# Mutating an antibody Fv against a Bacillota HMA domain protein

The target was an HMA (heavy-metal-associated) domain-containing protein from Bacillota, possibly a single domain of it. The site spanned a cysteine-rich N-terminal loop, a neighbouring patch of strands and the loops beside them.

Target sequence: MCECCTPKEHLGHLHVSGVSEADLEKLNEVVSSLPGVFRATLADHGESEAVVLFDKRVVSPERIREALAGKGYKVS

Starting Fv: VH: EVQLQESGPSLVKPSQTLSLTCSVTGDSVSNDAWSWIRKFPGNKLEYMGYIIFLGNAVYHPSLKSRISITRDTSKNQYYLQLNSVTTEDTATYYCASDDGVVWGAGTTVTVSS VL: DIVLTQSPATLSVTPGDSVSLSCRASQSVNKELHWYQQKSHESPRLLIKYANELLSGIPSRFSGSGSGTDFTLSINSVETEDFGMYFCQQDDLFPLTFGGGTKLEIK

The predicted pose of the binder on its target:
């Protein structure tokens, strides 16, 4: 996978607190079930935080927050 | 210089699967997002869906049960599969970069018995 | 789905005329409205993105305006190579949709 790919303006980002590298696989299993949500990755700052990448044209950030909160995640 | 070219059959029978290939030159298929768009008789355009650099695809809701968009990075190609076609799927099919800047020449597919 | 309604369906003009093509959305698409040209036997060509951003290589006689639900493509002093179909397209909400087109033809 090419790391040089440029983000699209219609892509959205949500921040999920309390996610370490060990937790990331489980978070990705949850988000893969949501249409328009692509992946979760660790934030660059090492703050035990993940960033969820999604298509704003397909799914609202509120829908994603609701789904993740229902699984016990804290989403900002 | 990025170039796109569609290939595949020009005639498909109802109930069969339409399979099209888009060949990408001048860029890697894994560097961008790539779309399939079709133009029906009567000049109506429909955005069918796209595939992103991660390999995920997003589909038009009306097609979701029968569409698949995939890619092969080693061949630098991406693909459209449309299952269970009817005469209403007769159209000119285009591959395009998702930003709409580069388009293939289009390939006309007729669905007829 | 967001419906884009283009008017007029056909616009007959003489080269040198200035024209405006309308695109109206059934709900706000903010600035996420793009304009394409398609000539006979060619694929679509992107002219303007985000309502008013002219793509590189597109002649400056083309311009776009609008936001929300009402958008306009303007051609100042139409040239013979400008005749063809014009489509608006929104990418604010999936599924992405196109307008029905305006045919620009020689009078």
């Amino acid at each position: 996978m090419c790391e040089c790919c440029t983000p699209k303006e219609h892509l959205g980002h949500l921040h999920v607190s309390g996610v370490s590298e060990a937790d990331l696989e489980k978070l990705n299993e949850v988000v893969s079930s949501l249409p328009g949500v692509f992946r979760a990755t660790l934030a660059d700052h090492g703050e035990s935080e993940a960033v969820v990448l999604f298509d704003k044209r397909v799914v609202s950030p509120e829908r994603i927050r609701e789904a993740l909160a229902g699984k016990g995640y804290k989403v900002s | 210089e990025v170039q796109l070219q569609e290939s595949g059959p020009s005639l498909v029978k109802p109930s069969q699967t339409l399979s099209l290939t888009c060949s990408v030159t001048g860029d890697s298929v894994s560097n961008d997002a790539w779309s399939w768009i079709r133009k029906f008789p009567g000049n109506k355009l429909e955005y069918m869906g796209y595939i992103i650099f991660l390999g995920n695809a997003v589909y038009h809701p009306s097609l979701k049960s029968r569409i698949s968009i995939t890619r092969d990075t080693s061949k630098n190609q991406y693909y459209l599969q449309l299952n269970s076609v009817t005469t209403e799927d007769t159209a000119t099919y285009y591959c395009a970069s998702d930003d709409g800047v580069v388009w293939g020449a289009g390939t006309t597919v007729t669905v007829s018995s | 789905d967001i419906v884009l309604t283009q008017s007029p369906a056909t616009l007959s003009v003489t080269p040198g005329d200035s024209v405006s093509l309308s695109c109206r959305a059934s709900q706000s698409v903010n600035k996420e409205l793009h304009w394409y040209q398609q000539k006979s036997h060619e694929s679509p060509r992107l002219l303007i993105k985000y309502a008013n951003e002219l793509l590189s290589g597109i002649p400056s006689r083309f311009s776009g305006s609008g936001s929300g639900t009402d958008f306009t493509l303007s051609i100042n002093s139409v040239e013979t190579e400008d005749f063809g179909m014009y489509f608006c397209q929104q990418d604010d909400l999936f599924p992405l949709t196109f307008g029905g087109g305006t045919k620009l033809e020689i009078k």

All structures and binding outcomes here were computed rather than measured. H: and L: mark the antibody's heavy and light chains, each numbered sequentially, and residues without a prefix belong to the target.

In the starting model, H:Tyr50, H:Ile52, H:Asn56 and H:Val58 of CDR-H2 gathered around Phe38. H:Asp32 formed a salt bridge with Lys8, while H:Asp98 and L:Asp91 paired with Arg57. This design served as the current lead until a variant beat it.

## Step 1: H:I52V + H:F53R + L:Y50H

Predicted binding by this variant trailed that of the current lead. H:Ile52 had rested against Phe38, whereas H:Phe53 only grazed Arg39 and L:Tyr50 only grazed Glu9. The variant had no reliable pose, so explanations are inferences: valine may have covered less of Phe38, and the new arginine may have repelled Arg39.

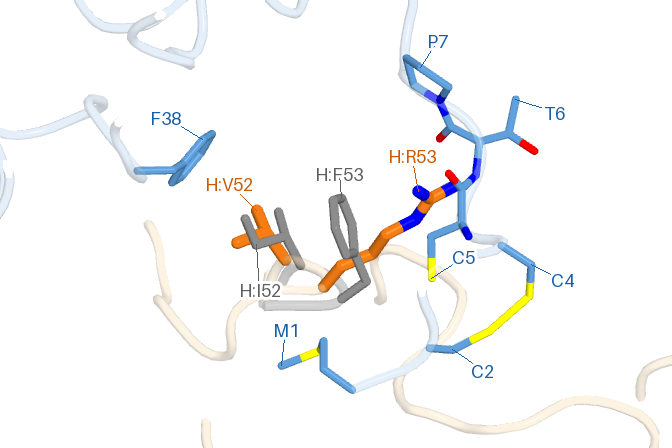
H:F53R and H:I52V laid onto the earlier pose near Cys2, Cys5 and Phe38, with old side chains gray, new ones orange and target residues blue. Only one of the repeated predictions is pictured each time, with dashes for its possible hydrogen bonds; a bond that most other predictions lack is treated as absent in the text.

## Step 2: H:Y50R + L:L93I

Swapped into the current lead, this pair was predicted to impair binding. H:Tyr50 had set its ring against Phe38 and hydrogen-bonded to Asp55, while L:Leu93 merely brushed Arg57. Arginine could in principle pair with Asp55, but no convincing complex emerged, perhaps because it could not reproduce the tyrosine's shape.

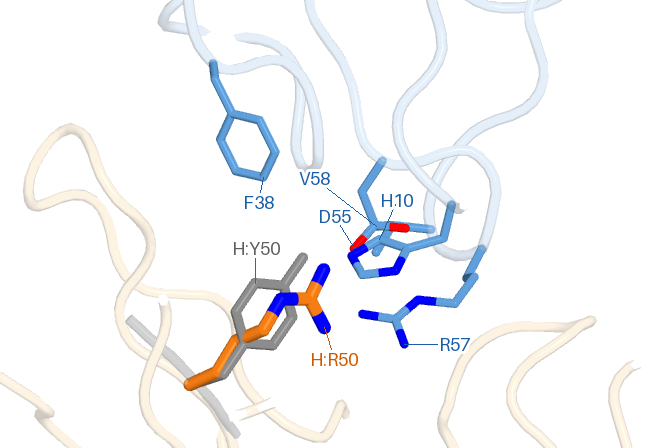
H:Y50R laid onto the earlier pose near Phe38, Asp55 and Arg57.

## Step 3: H:Y50D + H:D99Y + L:Y50R

With these mutations adopted, the target was expected to be held more weakly. The model could not place the variant with confidence. Aspartate at H:50 removed the ring and would have brought a like charge toward Asp55. H:Asp99 and L:Tyr50 had made only glancing contact with Lys8 and Glu9, respectively.

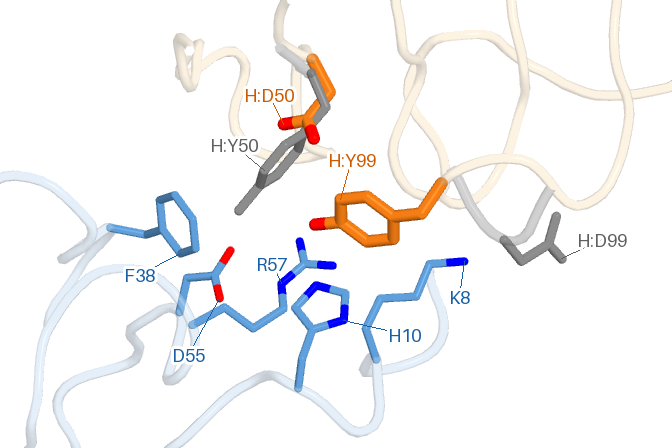
H:D99Y and H:Y50D laid onto the earlier pose near Lys8, Phe38 and Asp55.

## Step 4: H:S30T + H:V58A + L:L93F

Once these were in the sequence, predicted affinity was lower, and the pose was uncertain. H:Ser30 had no steady contact and L:Leu93 very little, but H:Val58 had leaned on Phe38. Trimming it to alanine plausibly left part of that ring uncovered.

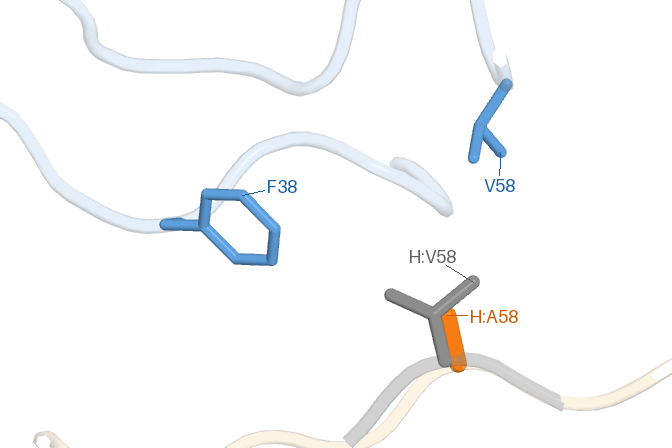
H:V58A laid onto the earlier pose near the target's Phe38 and Val58.

## Step 5: H:N31S + L:Y50K

When this pair was applied, predicted binding strengthened, and the variant became the current lead. H:Asn31 had made no lasting contact, but H:Ser31 formed a backbone-to-backbone hydrogen bond with Thr6. The smaller side chain may have let the main chains approach. L:Lys50 turned a marginal contact with Glu9 into a salt bridge.

Elsewhere, H:Asp32 settled against Thr6, H:Tyr50 against His10, and H:Asp98 against Lys8, losing its salt bridge to Arg57. Neither mutation could be credited separately.

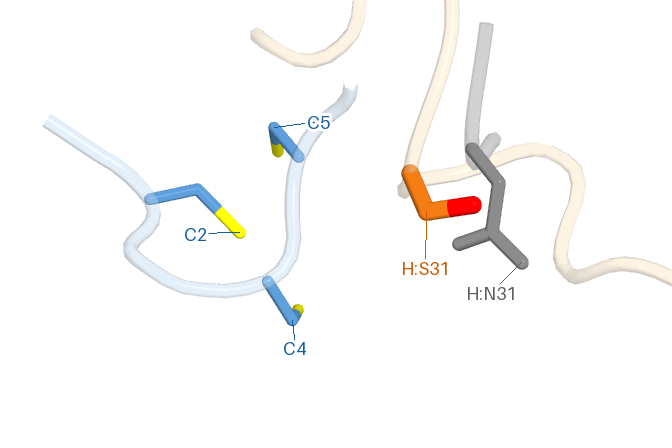
H:N31S near Cys2, Cys4 and Cys5.

## Step 6: H:V58L + L:K50Y + L:L93M

The modeled complex suggested that this combination tightened binding greatly, and it became the current lead. Where valine had touched Phe38, the longer H:Leu58 reached both Phe38 and Asp55, and H:Asn56 gained contact with Arg39. L:Met93 stayed as peripheral to Arg57 as leucine had been.

Restoring L:Tyr50 gave up the Glu9 salt bridge, which was evidently dispensable here. Fuller packing by H:Leu58 was an attractive explanation for the gain, although it was not isolated.

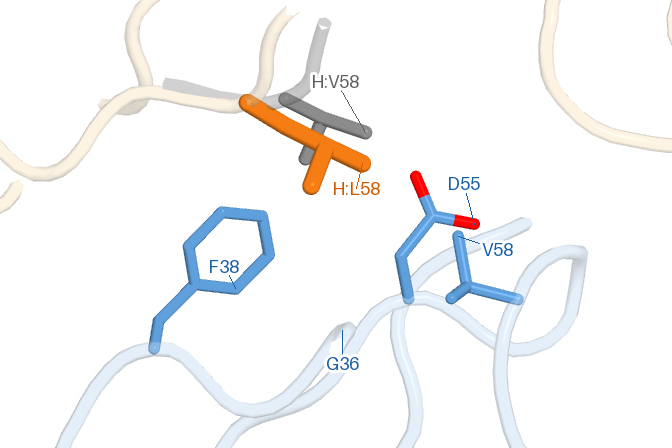
H:V58L near the target's Gly36, Phe38, Asp55 and Val58.

## Step 7: H:Y50W + H:D98E

Predicted binding by this variant fell far behind that of the current lead, with no dependable pose. Tryptophan lacks the hydroxyl that H:Tyr50 could offer Asp55. H:Asp98 by now both lay against Lys8 and formed a salt bridge with it. Glutamate kept the charge, but its extra length may have spoiled that fit.

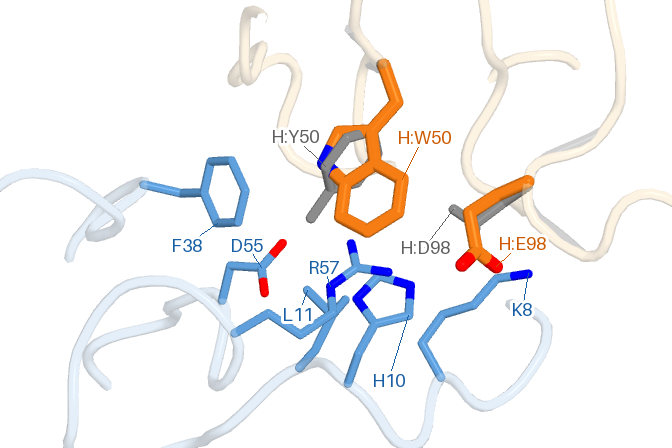
H:Y50W and H:D98E laid onto the earlier pose near Lys8, His10, Phe38 and Asp55.

## Step 8: H:L58K + L:M93Y

Introduced into the current lead, these changes severely impaired predicted binding and left the docking unresolved. Lysine at H:58 might have paired with Asp55, but it would also have put a charge where leucine covered Phe38. L:Met93 had scarcely touched Arg57, so the contacts said little about the tyrosine.

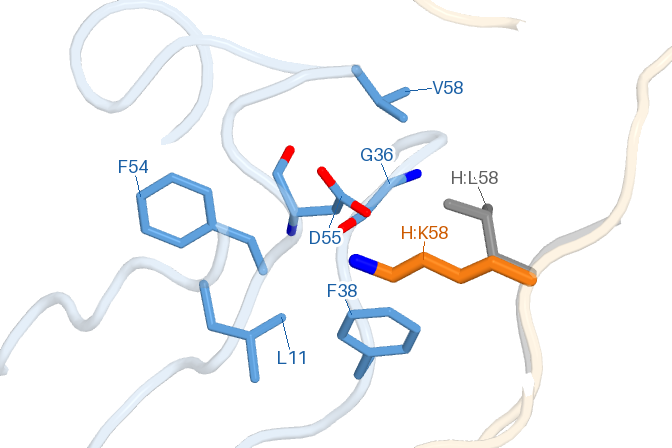
H:L58K laid onto the earlier pose near Gly36, Phe38 and Asp55.

## Step 9: H:S31D + H:D32Y + L:D91S

With this set adopted, the target was expected to be held far more weakly. No trustworthy pose was found. H:Tyr32 could not keep the aspartate's salt bridge to Lys8, and changing both CDR-H1 residues may have disturbed the backbone bond to Thr6. L:Asp91 had only skimmed Arg57 in this lead.

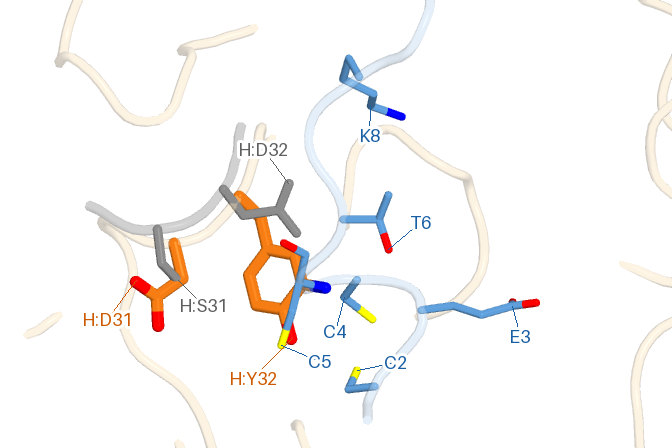
H:D32Y and H:S31D near Cys4, Cys5, Thr6 and Lys8.

## Step 10: H:A57L + H:D98E

Once this pair was in place, computed affinity was much lower, and the binding mode was unclear. H:Ala57 had sat at the fringe of Phe38. This second loss involving H:D98E suggested that Lys8 suited the shorter acid, though the accompanying mutation could have been responsible each time.

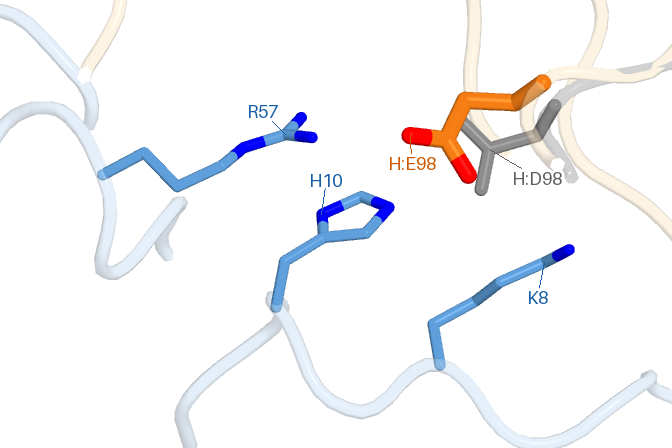
H:D98E laid onto the earlier pose near Lys8, His10 and Arg57.

## Step 11: H:I52L + H:D99S + L:F94Y

When these were applied, predicted binding weakened sharply, and the variant could not be docked reliably. Leucine branches differently from H:Ile52 and may have fitted Phe38 less well. L:Phe94 had lain against Arg57 and Val58, with a main-chain hydrogen bond to Arg57, so an added hydroxyl may have been unwelcome. H:Asp99 had hardly engaged Lys8.

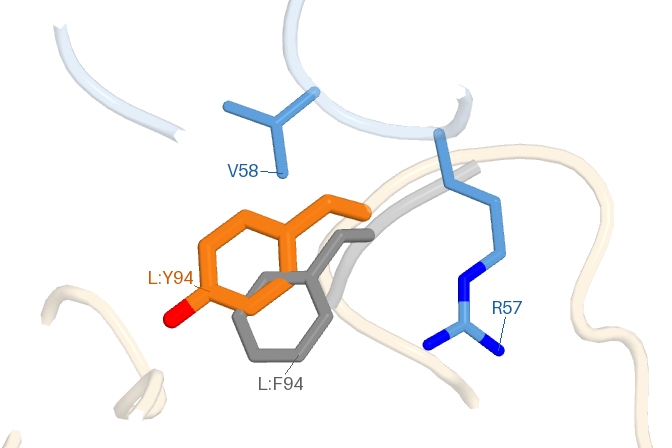
L:F94Y laid onto the earlier pose near the target's Arg57 and Val58.

## Step 12: H:Y50K + H:F53Y + H:L54F

The modeling suggested that this trio loosened binding greatly, yielding no credible pose. In the current lead, H:Phe53 nestled against Cys2, Cys5 and Leu53. H:Leu54 contacted Arg39 and Leu53, and its backbone hydrogen-bonded to Arg39. Larger side chains may have crowded this patch, while lysine at H:50 removed the tyrosine that bonded to Asp55.

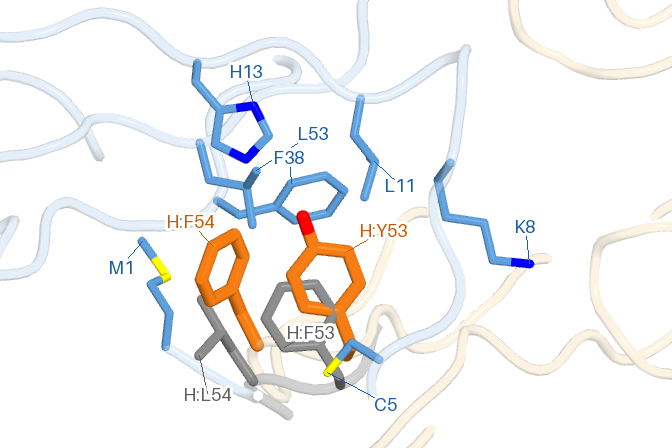
H:F53Y and H:L54F laid onto the earlier pose near Cys5, Leu11, Phe38 and Leu53.

## Step 13: H:A57E + L:D91E

Predicted binding by this variant resembled that of the current lead, which was retained. The longer L:Glu91 lay along Arg57 and formed a salt bridge that the aspartate no longer made. H:Glu57 remained at the edge of Phe38. H:Leu58 gained contact with the target's Val58, but H:Asn56 lost its packing against Arg39, so gains and losses may have cancelled.

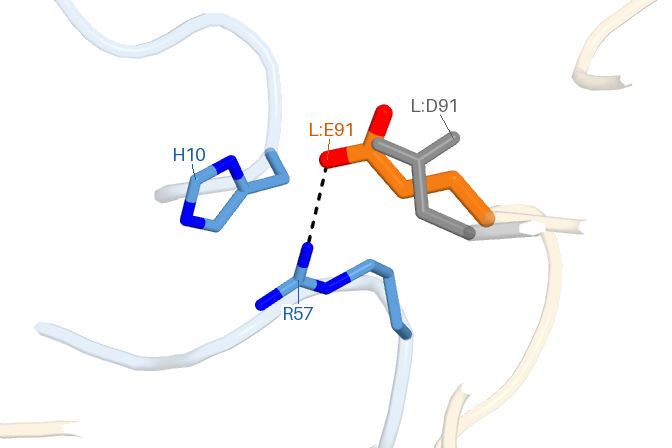
L:D91E near His10 and Arg57.

## Step 14: H:S31R + H:F53I + H:N56T

Swapped into the current lead, these mutations were predicted to impair binding heavily, and no firm pose resulted. H:Asn56 had hydrogen-bonded to the Phe38 backbone and to Arg39, a reach that threonine probably lacked. Isoleucine removed the ring beside Cys2, Cys5 and Leu53, and arginine at H:31 added bulk beside the Thr6 backbone bond.

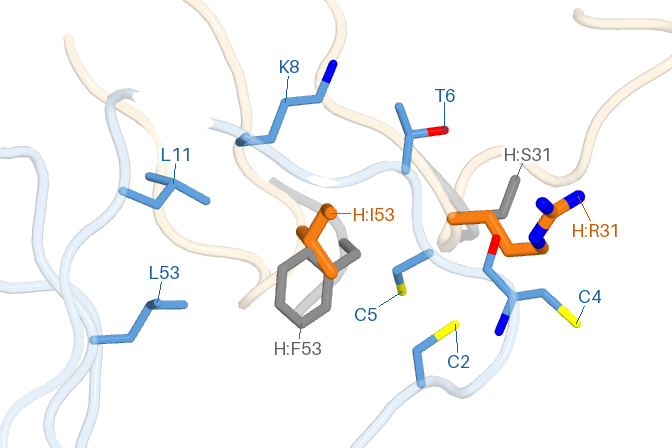
H:F53I and H:S31R laid onto the earlier pose near Cys2, Cys5, Thr6 and Leu53.

## Step 15: L:D91G + L:L96A

With both adopted, the modeled hold on the target was far weaker. L:Leu96 had supported Arg57, but alanine made no steady contact, and L:Gly91 was as marginal as the aspartate. The heavy chain also lost the H:Ser31 bond to Thr6 and the packing of H:Asp32 on Thr6 and H:Asp98 on Lys8. Support around Arg57 thus appeared to help seat the whole Fv.

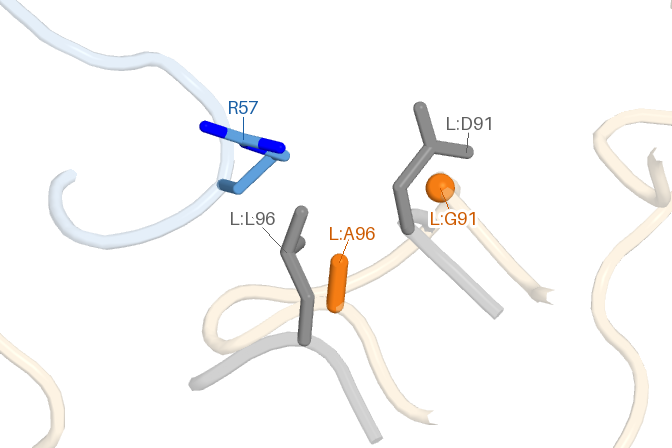
L:D91G and L:L96A near Arg57.

## Step 16: H:I52W + H:N56D + L:M93W

Once these were in the sequence, predicted affinity dropped steeply, without a well-defined pose. Tryptophan may have overfilled the space H:Ile52 occupied against Phe38. Aspartate at H:56 could attract Arg39 but lacks asparagine's side-chain hydrogen-bond donor. The slight contact of L:Met93 with Arg57 offered no clue to the other tryptophan's effect.

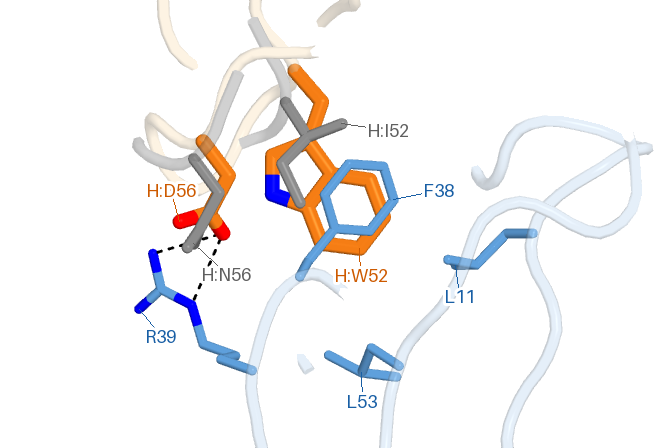
H:N56D and H:I52W near Leu11, Phe38, Arg39 and Leu53.

## Step 17: H:N56W + H:D98Y + L:L96E

When this set was applied, predicted binding weakened greatly and the pose shifted. H:Trp56 spread across Phe38, Arg39, Thr41 and Leu53 but lost the asparagine's hydrogen bonds. H:Tyr98 left Lys8 to hydrogen-bond with His10 and Arg57, and L:Glu96 replaced leucine's packing with a salt bridge to Arg57.

H:Leu58 also reached Gly36, and the L:Asp91 backbone bonded to Arg57. However, H:Ser31 and H:Asp32 let go of Thr6, and the H:Asp32 salt bridge to Lys8 broke. The new contacts apparently could not repay those losses.

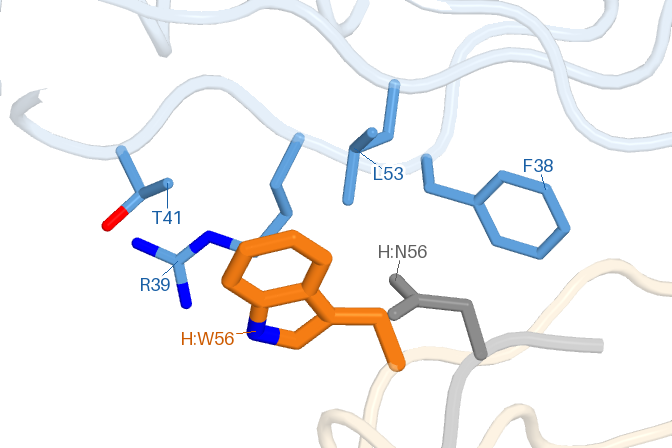
H:N56W near Phe38, Arg39, Thr41 and Leu53.

## Step 18: H:S31Q + H:D99H + L:Y50F

The modeling suggested that these changes loosened binding greatly, leaving no reliable pose. Glutamine at H:31 may have obstructed the close approach to Thr6, and histidine at H:99 removed an acid near Lys8. Yet H:Asp99 and L:Tyr50 had only grazed the target, so the contacts did not fully explain the loss.

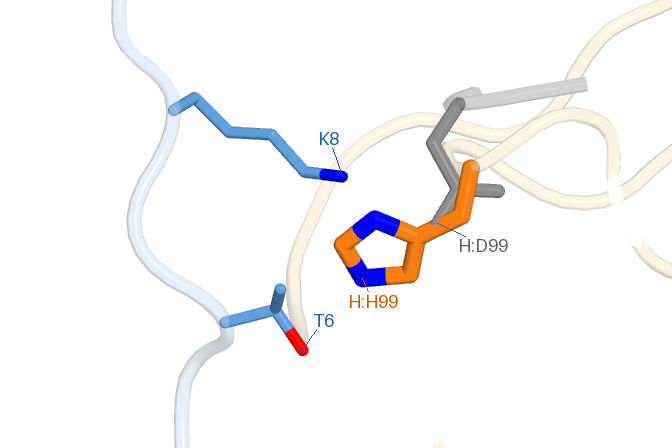
H:D99H laid onto the earlier pose near Thr6 and Lys8.

## The final design

The best design came from step 6 and differed from the start by H:N31S + H:V58L + L:L93M. It was predicted to bind far better than the starting Fv, with a confidently modeled interface.

Final Fv: VH: EVQLQESGPSLVKPSQTLSLTCSVTGDSVSSDAWSWIRKFPGNKLEYMGYIIFLGNALYHPSLKSRISITRDTSKNQYYLQLNSVTTEDTATYYCASDDGVVWGAGTTVTVSS VL: DIVLTQSPATLSVTPGDSVSLSCRASQSVNKELHWYQQKSHESPRLLIKYANELLSGIPSRFSGSGSGTDFTLSINSVETEDFGMYFCQQDDMFPLTFGGGTKLEIK

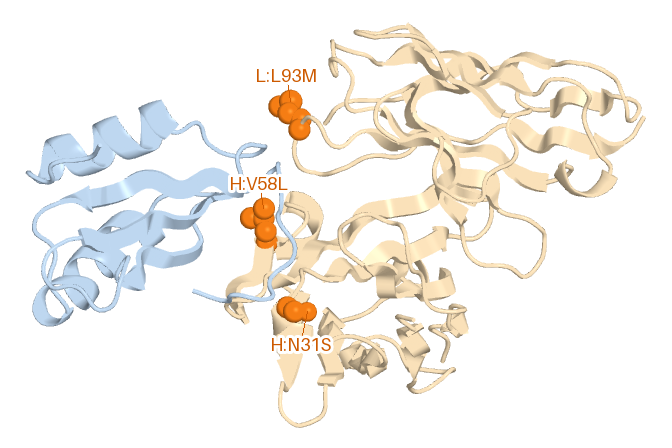
The whole final complex, with the target pale blue, the binder pale orange and side chains that differ from the start as orange spheres.

## What this target wants from a binder

Because mutations came in groups, these preferences are inferences. Around Phe38, the predictions favor medium-sized aliphatic residues, H:Ile52 and H:Leu58, with H:Tyr50 bonding to Asp55 and H:Asn56 to Phe38 and Arg39. They also favor the hydrophobic H:Phe53 and H:Leu54 against Leu53, with the ring reaching Cys2 and Cys5.

Along the N-terminal loop, they favor a small serine at H:31 for backbone pairing with Thr6, and short acids at H:32 and H:98 for Lys8. Around Arg57, they favor nonpolar support from L:Phe94 and L:Leu96. Methionine at L:93 was peripheral, and glutamate was tolerated at H:57 and L:91 together.

The predictions argue against replacing H:Tyr50, putting charge or excess bulk into the packing on Phe38, enlarging H:Ser31 or trimming the support for Arg57. An extra salt bridge was no guarantee of better predicted binding, least of all when the hold on Thr6 and Lys8 was lost.